The target, a GntR C-terminal domain-containing protein from Streptomyces: MRSLFELRSCLEAQASQLAAVRGEPAVFAEFEDHFTRWHDLLRGPAVSDEQVSDYFALIRRFDEAVNKATDNSFLVDAMENLRVHVARVRRMAGHSQSRLEASASEHALIARAISRRDAALALHATHVHLHNSVEHFRHSWRPAERDAPEGQRTTTATETPR

The starting design, an 88-residue minibinder: HLTEAEREAIIEEADRLAVEVLHAFRDGASPEEVGALARELRAVQDLGDPADFFFHYAVVDAALAYEKNPGDPDTIEELFRLRAMLYS

The two are predicted to dock like this:
Amino acid sequence: MRSLFELRSCLEAQASQLAAVRGEPAVFAEFEDHFTRWHDLLRGPAVSDEQVSDYFALIRRFDEAVNKATDNSFLVDAMENLRVHVARVRRMAGHSQSRLEASASEHALIARAISRRDAALALHATHVHLHNSVEHFRHSWRPAERDAPEGQRTTTATETPR
Amino acid sequence: HLTEAEREAIIEEADRLAVEVLHAFRDGASPEEVGALARELRAVQDLGDPADFFFHYAVVDAALAYEKNPGDPDTIEELFRLRAMLYS
């Protein structure tokens, strides 16, 4: 199977693993604290568009810190090239607060793993984060029921996510 | 021979259509409707520079595959993955 997501998964998991070996623990301990505070906020009432923008800014700062911590310009260049192609589409796609809440918890775990120099946990937590992104959309998908082939998919009716 | 303004307009329209394809899929639009949007996206991106549209080509390919075989779990999974590319 060929997928842009496979490439993203490989590069991001490797970057997190390298950051756990090469990064400054205090930097990532601060990110863990920030993501934990955002997780608590995102469990609550709907946040404003400004708050969503602030959360995405935190993610961008975290991604930059991970890239820097890898000390590998080839890896950084590959990740930035991949990110450029989706960045402007991302701004049009909108958000789901339940997905942002899960994202904050997942990023806190990645940051914790890096701050503790736990390369294995950093790698696996990044894979789990990326897996959960796909699972979020799979579980909330509502295929056209009259057109769905019998036996290929059985879906309990649920909310359609963004 | 595209002006900068023309290039930007093509990119903006292609970006909008890519979101429309993925959201139509999310919202349970028929495979034929998803395919129709993918063909609109393909027509727009063909006006521009291929280097601007790597994500969009992946969206078109997955959406057209979904139209051809909507029960294929690998194609359905790829559409979920393309949506996941838009989230951090």
């Amino acid at each position: 199977m060929r997928s842009l997501f496979e490439l993203r998964s490989c590069l991001e998991a490797q970057a997190s693993q390298l950051a756990a070996v090469r990064g400054e623990p205090a930097v990532f301990a601060e990110f863990e604290d920030h993501f934990t505070r955002w997780h608590d906020l995102l469990r609550g009432p709907a946040v404003s568009d400004e708050q969503v923008s602030d959360y995405f800014a935190l993610i961008r700062r975290f991604d930059e810190a991970v890239n820097k911590a890898t000390d590998n310009s080839f890896l950084v260049d590959a990740m930035e090239n991949l990110r450029v192609h989706v960045a402007r589409v991302r701004r049009m796609a909108g958000h789901s607060q339940s997905r942002l809440e899960a994202s904050a918890s997942e990023h806190a775990l990645i940051a914790r793993a890096i701050s503790r120099r736990d390369a294995a946990l950093a790698l696996h937590a990044t894979h789990v984060h990326l897996h959960n992104s796909v699972e979020h959309f799979r579980h909330s998908w509502r295929p056209a029921e009259r057109d769905a082939p019998e036996g290929q998919r059985t879906t309990t009716a649920t909310e359609t996510p963004r | 021979h595209l002006t900068e303004a023309e290039r930007e307009a093509i990119i903006e329209e292609a970006d909008r259509l890519a979101v429309e394809v993925l959201h139509a899929f999310r919202d349970g639009a028929s495979p034929e409707e998803v395919g129709a949007l993918a063909r609109e996206l393909r027509a727009v991106q063909d006006l521009g520079d291929p280097a601007d549209f790597f994500f969009h080509y992946a969206v078109v390919d997955a959406a057209l595959a979904y139209e051809k075989n909507p029960g294929d779990p690998d194609t359905i999974e790829e559409l979920f993955r393309l949506r996941a590319m838009l989230y951090s």

The site is largely helical. The binder's first and third helices meet the target's His85 to Ala93 stretch, while its fourth reaches from the target's Leu4 and Phe5 across to Phe137 and Trp141. All structures and binding effects here are computed predictions, not experimental results.

## Round 1

Histidine in place of Asp15, with isoleucine in place of Glu77, ranks far below the starting design. The swaps remove salt bridges to the target's Arg88 and Arg138, respectively. Losing charge pairing is a plausible cause, though the variant has no reliable pose to inspect.

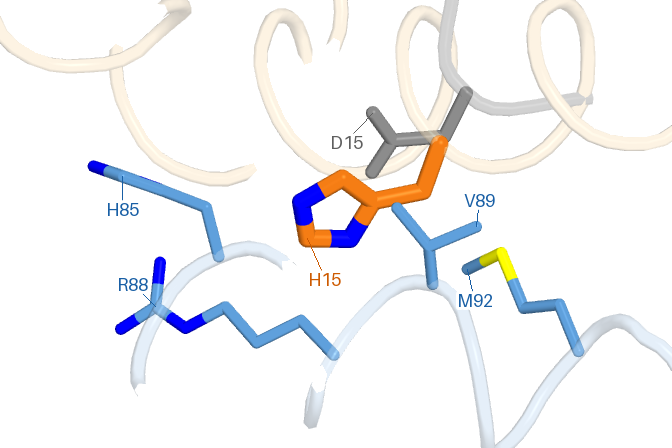
Histidine in place of Asp15 near target Arg88, Val89 and Met92, with the old side chain gray, the new one orange and the target blue. Dashes in these pictures mark polar contacts in a single prediction; the text follows the consensus of the predictions, so the two can differ.

## Round 2

Phenylalanine in place of Asp74 and methionine in place of Glu78 bring a large predicted loss. Asp74 has no consistent partner, but Glu78 hydrogen-bonds to the target's Ser3, which methionine's side chain is poorly suited to do. The new binding mode is uncertain.

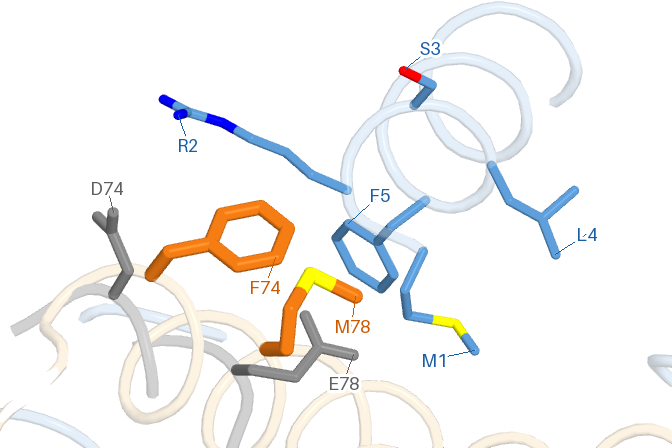
Phenylalanine in place of Asp74 and methionine in place of Glu78, with target Met1 through Phe5.

## Round 3

With tyrosine in place of Glu78 and glutamine in place of Tyr87, the design ranks lower. It cannot be placed with confidence, but it gives up both the acid beside the target's Ser3 and the ring against its His95 and Phe137.

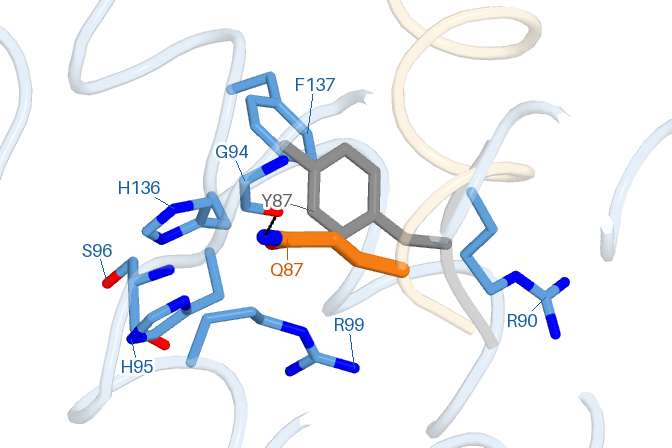
Glutamine in place of Tyr87, near target His95 and Phe137.

## Round 4

Glutamine in place of Glu78 and arginine in place of Leu86 are predicted to destabilize the complex greatly. No dependable pose emerges. Leu86 lies against the target's Val89, Arg90 and Ala93, a partly greasy, partly positive surface that probably suits arginine poorly.

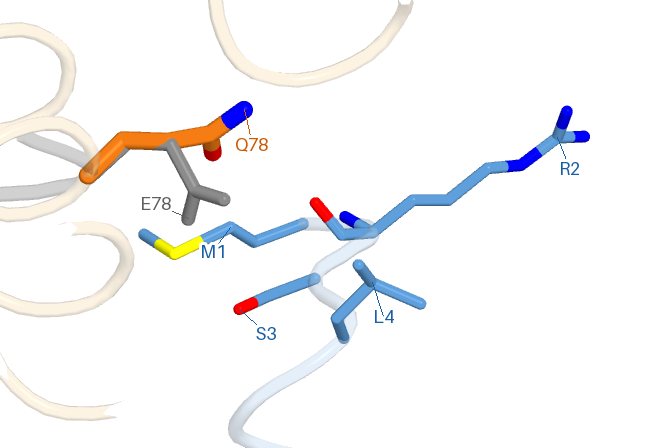
Glutamine in place of Glu78, overlaid on the earlier design's pose, near target Ser3.

## Round 5

Threonine in place of Phe54, plus glutamate in place of Phe80, ranks lower. Phe54 rests on the target's His85, and Phe80 on its Phe137, Arg138 and Trp141. Lost aromatic packing may be responsible, although the new arrangement is unresolved. The starting design remains the current lead.

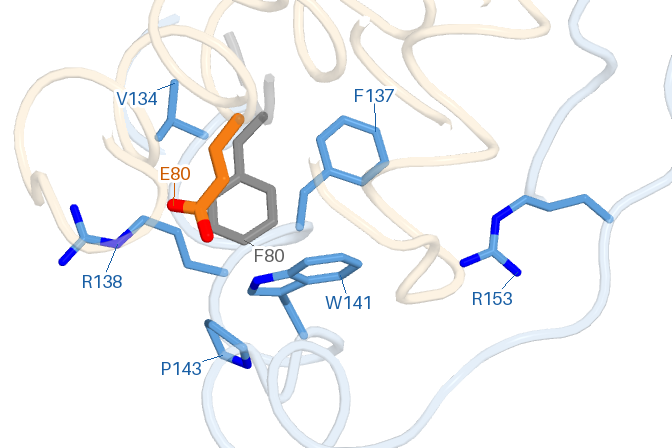
Glutamate in place of Phe80, near target Phe137, Arg138 and Trp141.

## Round 6

Alanine in place of Arg26 and glycine in place of Ala84 give a predicted gain and become the current lead. Position 26 lets go of the target's Pro161 and Arg162 and only grazes its Trp141. Ala84 sits among target Phe5, Ser133, Val134 and Phe137, whereas Gly84 makes a backbone hydrogen bond to Ser133. Elsewhere, binder Leu82 gains target Leu4. Smaller residues may let the helices settle differently, but neither swap is isolated.

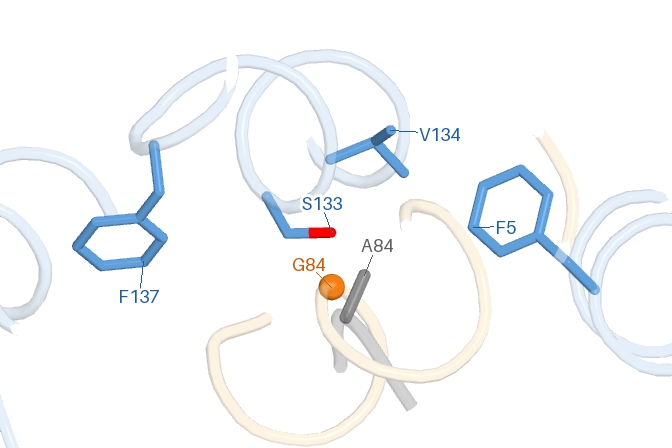
Glycine in place of Ala84, among target Phe5, Ser133, Val134 and Phe137.

## Round 7

Serine in place of Ala18 and alanine in place of Phe80 rank below the current lead. Position 18 skims the target's Val89 either way. Ala80 loses the ring's contact with target Arg138 and Trp141 and merely brushes Val134, suggesting that this position needs hydrophobic bulk.

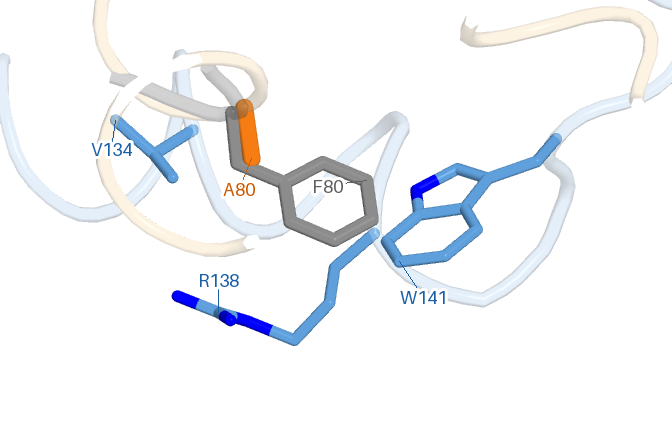
Alanine in place of Phe80, with target Val134, Arg138 and Trp141.

## Round 8

A large predicted loss follows aspartate in place of Glu78 and tryptophan in place of Leu86. Aspartate may fall short of the target's Ser3, and tryptophan may crowd its Val89 and Ala93. Without a trustworthy pose, both remain conjectures.

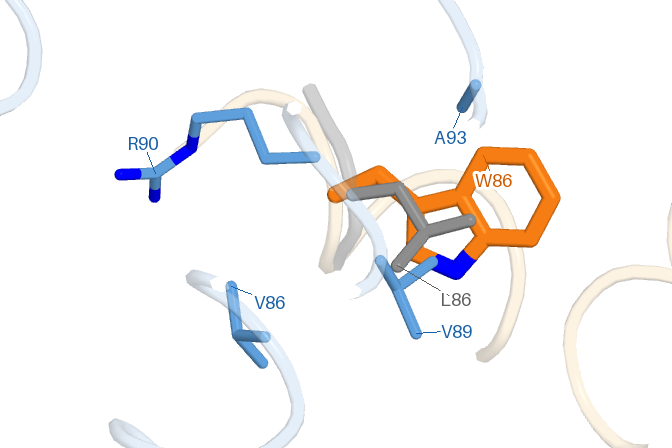
Tryptophan in place of Leu86, near target Val89, Arg90 and Ala93.

## Round 9

Methionine in place of Leu22 and glutamine in place of Arg81 leave the ranking about level and are not kept. Position 22 has no lasting contact before or after. Gln81 stays against the target's Phe5 and Val134, trading a salt bridge with its Glu6 for a hydrogen bond to its Ser3, perhaps an even exchange.

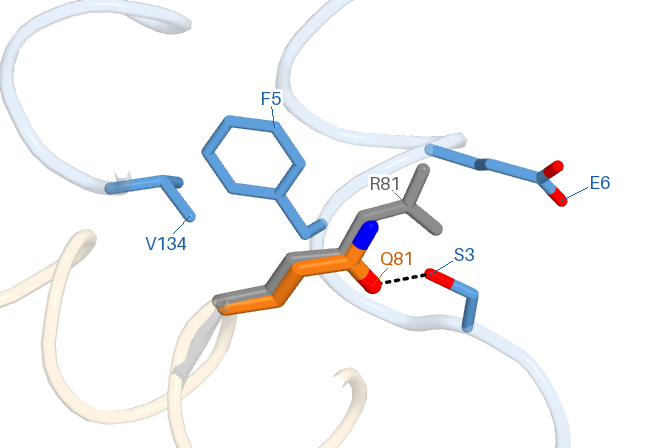
Glutamine in place of Arg81, with target Ser3, Phe5, Glu6 and Val134.

## Round 10

Methionine in place of Val19, with tyrosine in place of Glu77, makes little predicted difference, so the current lead stands. Met19 covers the target's Met92 and Ala93 as valine does. Tyr77 forfeits the salt bridge to target Arg138, but meets Val134 and removes a like-charge approach to Glu135, which may compensate.

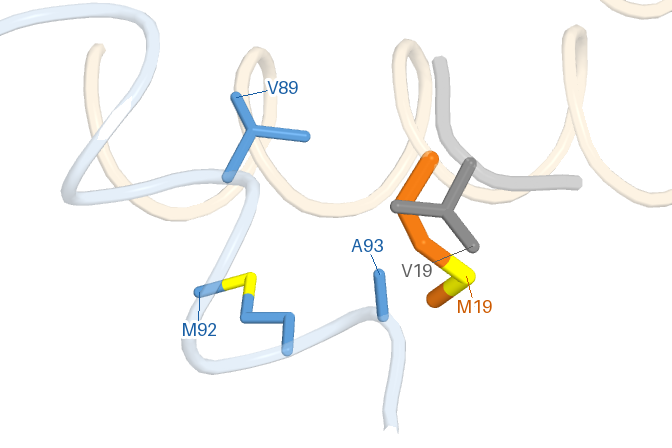
Methionine in place of Val19, beside target Val89, Met92 and Ala93.

## Round 11

Methionine in place of Leu22 and phenylalanine in place of Arg83 are predicted to stabilize the complex, and both enter the current lead. Unlike in round 9, Met22 reaches the target's Ala93 and Phe137. Phe83 keeps arginine's contact with Phe137, now with an uncharged ring, and binder Phe25 and Ala26 join in. The gain plausibly comes from this shared hydrophobic cluster.

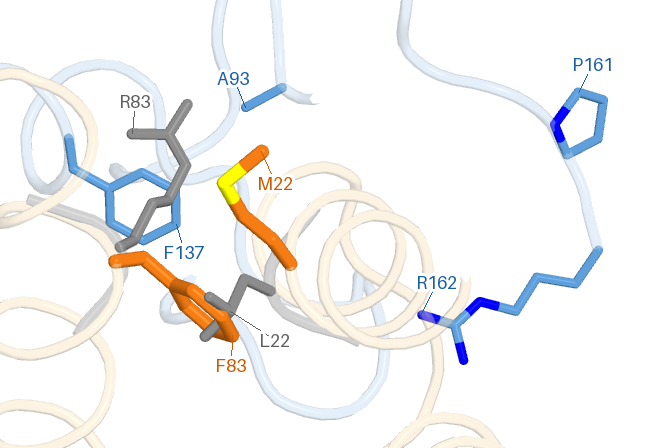
Methionine in place of Leu22 and phenylalanine in place of Arg83, near target Ala93 and Phe137.

## Round 12

Tyrosine in place of both Ala58 and Gly84 ranks far lower. Ala58 touches the target's Leu4, and Gly84 lies close enough to bond to its Ser133. There is probably too little room for a ring at one or both spots, though no convincing pose shows which.

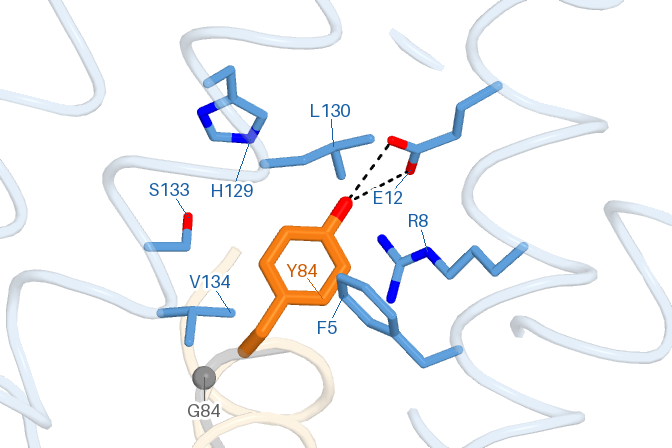
Tyrosine in place of Gly84, near target Phe5, Ser133 and Val134.

## Round 13

The ranking holds roughly steady with lysine in place of Arg16 and glutamine in place of Pro31, and neither is retained. Position 16 stays at the fringe of the target's Met92. Gln31 replaces a faint contact with target Asp147 with a hydrogen bond to Arg146, apparently too peripheral to matter.

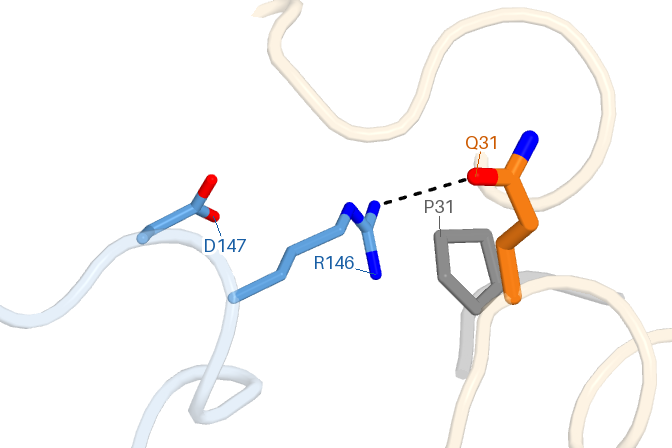
Glutamine in place of Pro31, with target Arg146 and Asp147.

## Round 14

Tryptophan in place of Phe25 and isoleucine in place of Glu78 produce a large predicted loss. Trp25 still meets the target's Phe137 and Trp141, but binder Ala26 and Ile76 lose those respective partners, perhaps displaced by the larger ring. Glu78 lightly contacts target Arg2, Ser3 and Leu4; Ile78 only brushes Arg2 and cannot complement its charge.

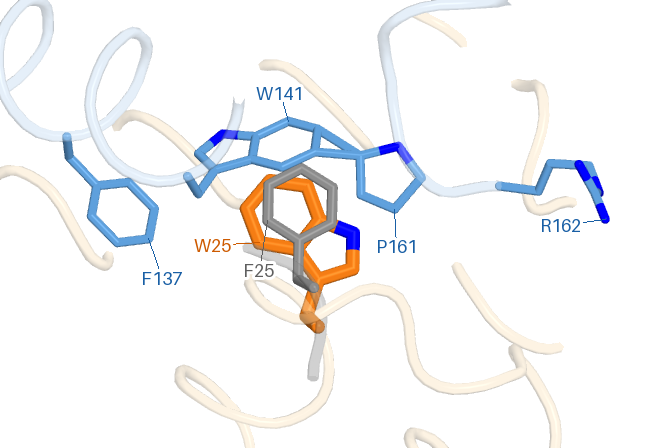
Tryptophan in place of Phe25, near target Phe137 and Trp141.

## Round 15

Leucine in place of Ala18, with glutamine in place of Arg81, ranks higher and becomes the current lead. Leu18 still only skims the target's Val89, and Gln81 keeps target Phe5 while losing Val134 and the Glu6 salt bridge. These contacts do not explain the gain. It may be indirect, since binder Arg16, His23 and Phe55 pick up target Met92, the Ala93 backbone and Leu82, respectively.

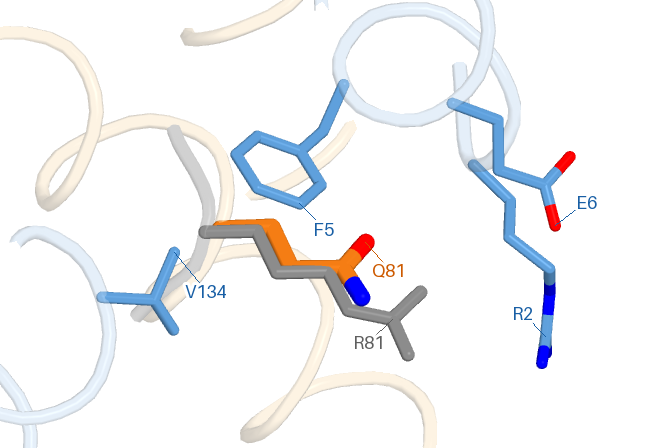
Glutamine in place of Arg81, near target Phe5, Glu6 and Val134.

## Round 16

Isoleucine in place of Phe80 and leucine in place of Met85 rank about the same and are set aside. Ile80 preserves contact with the target's Phe137, Arg138 and Trp141, suggesting that a ring is optional. Leu85 keeps target Phe5 and Arg8 while exchanging Leu4 for Val86.

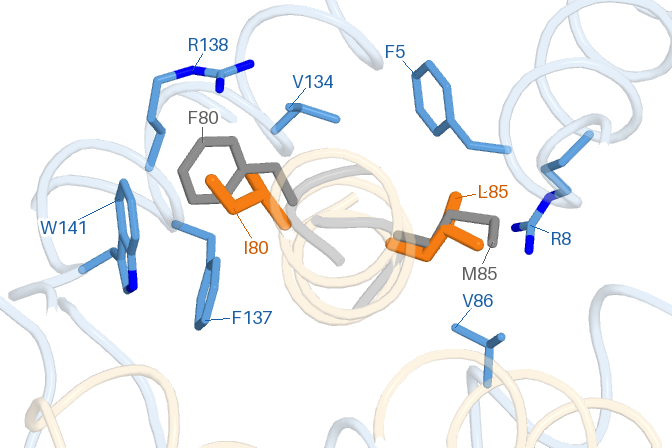
Isoleucine in place of Phe80 and leucine in place of Met85, near target Phe5, Arg8, Phe137 and Trp141.

## Round 17

Tryptophan in place of Phe25 and glutamine in place of Ala51 are predicted to destabilize the complex. Gln51 turns a marginal contact with the target's His85 into a backbone hydrogen bond, but Trp25 loses both packing and a backbone bond with target Trp141. As in round 14, binder Ala26 leaves target Phe137, again hinting at crowding.

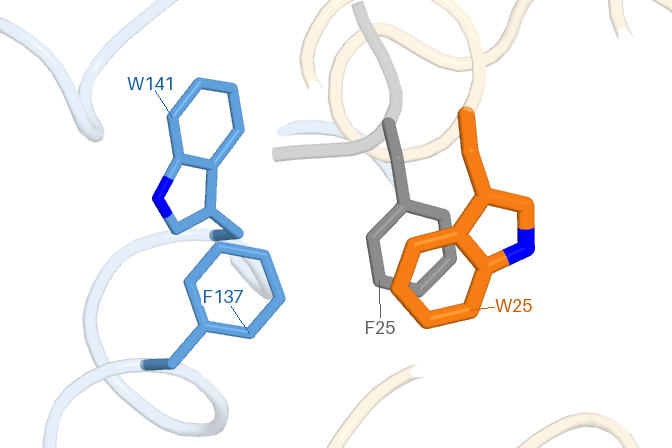
Tryptophan in place of Phe25, with target Phe137 and Trp141.

## What this target wants

The best design comes from round 15 and carries Leu18, Met22, Ala26, Gln81, Phe83 and Gly84. It ranks far above the start, with a confidently predicted interface.

Its sequence: HLTEAEREAIIEEADRLLVEVMHAFADGASPEEVGALARELRAVQDLGDPADFFFHYAVVDAALAYEKNPGDPDTIEELFQLFGMLYS

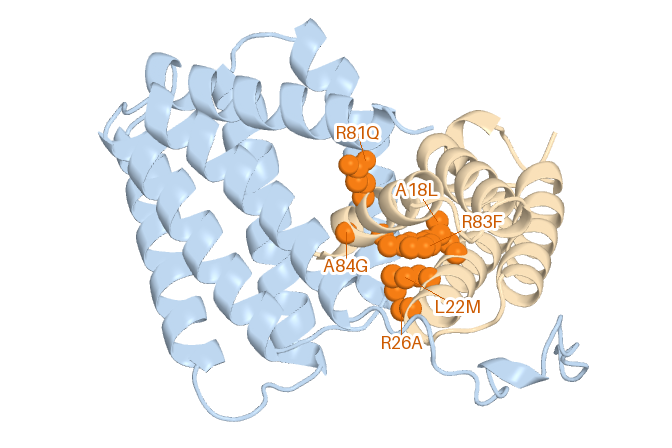
The whole final complex, with the target pale blue, the binder pale orange and side chains that differ from the start as orange spheres.

The predictions favor hydrophobic cover for the target's Phe137 and Trp141, supplied by binder Met22, Phe25, Phe83 and a sizeable nonpolar residue at 80. They also favor glycine at binder position 84, beside target Ser133, and mid-sized hydrophobic residues at 85 and 86, facing target Phe5 and Val89.

Among the binder's charges, Asp15 stays paired with target Arg88, while the salt bridges from positions 77 and 81 appear replaceable. Glu78 is best kept, since every variant changing it ranks lower.

The predictions disfavor tryptophan at binder position 25, alanine or glutamate at 80, tyrosine at 58 or 84, and arginine or tryptophan at 86. Because swaps always come in pairs, each single-position preference remains an inference.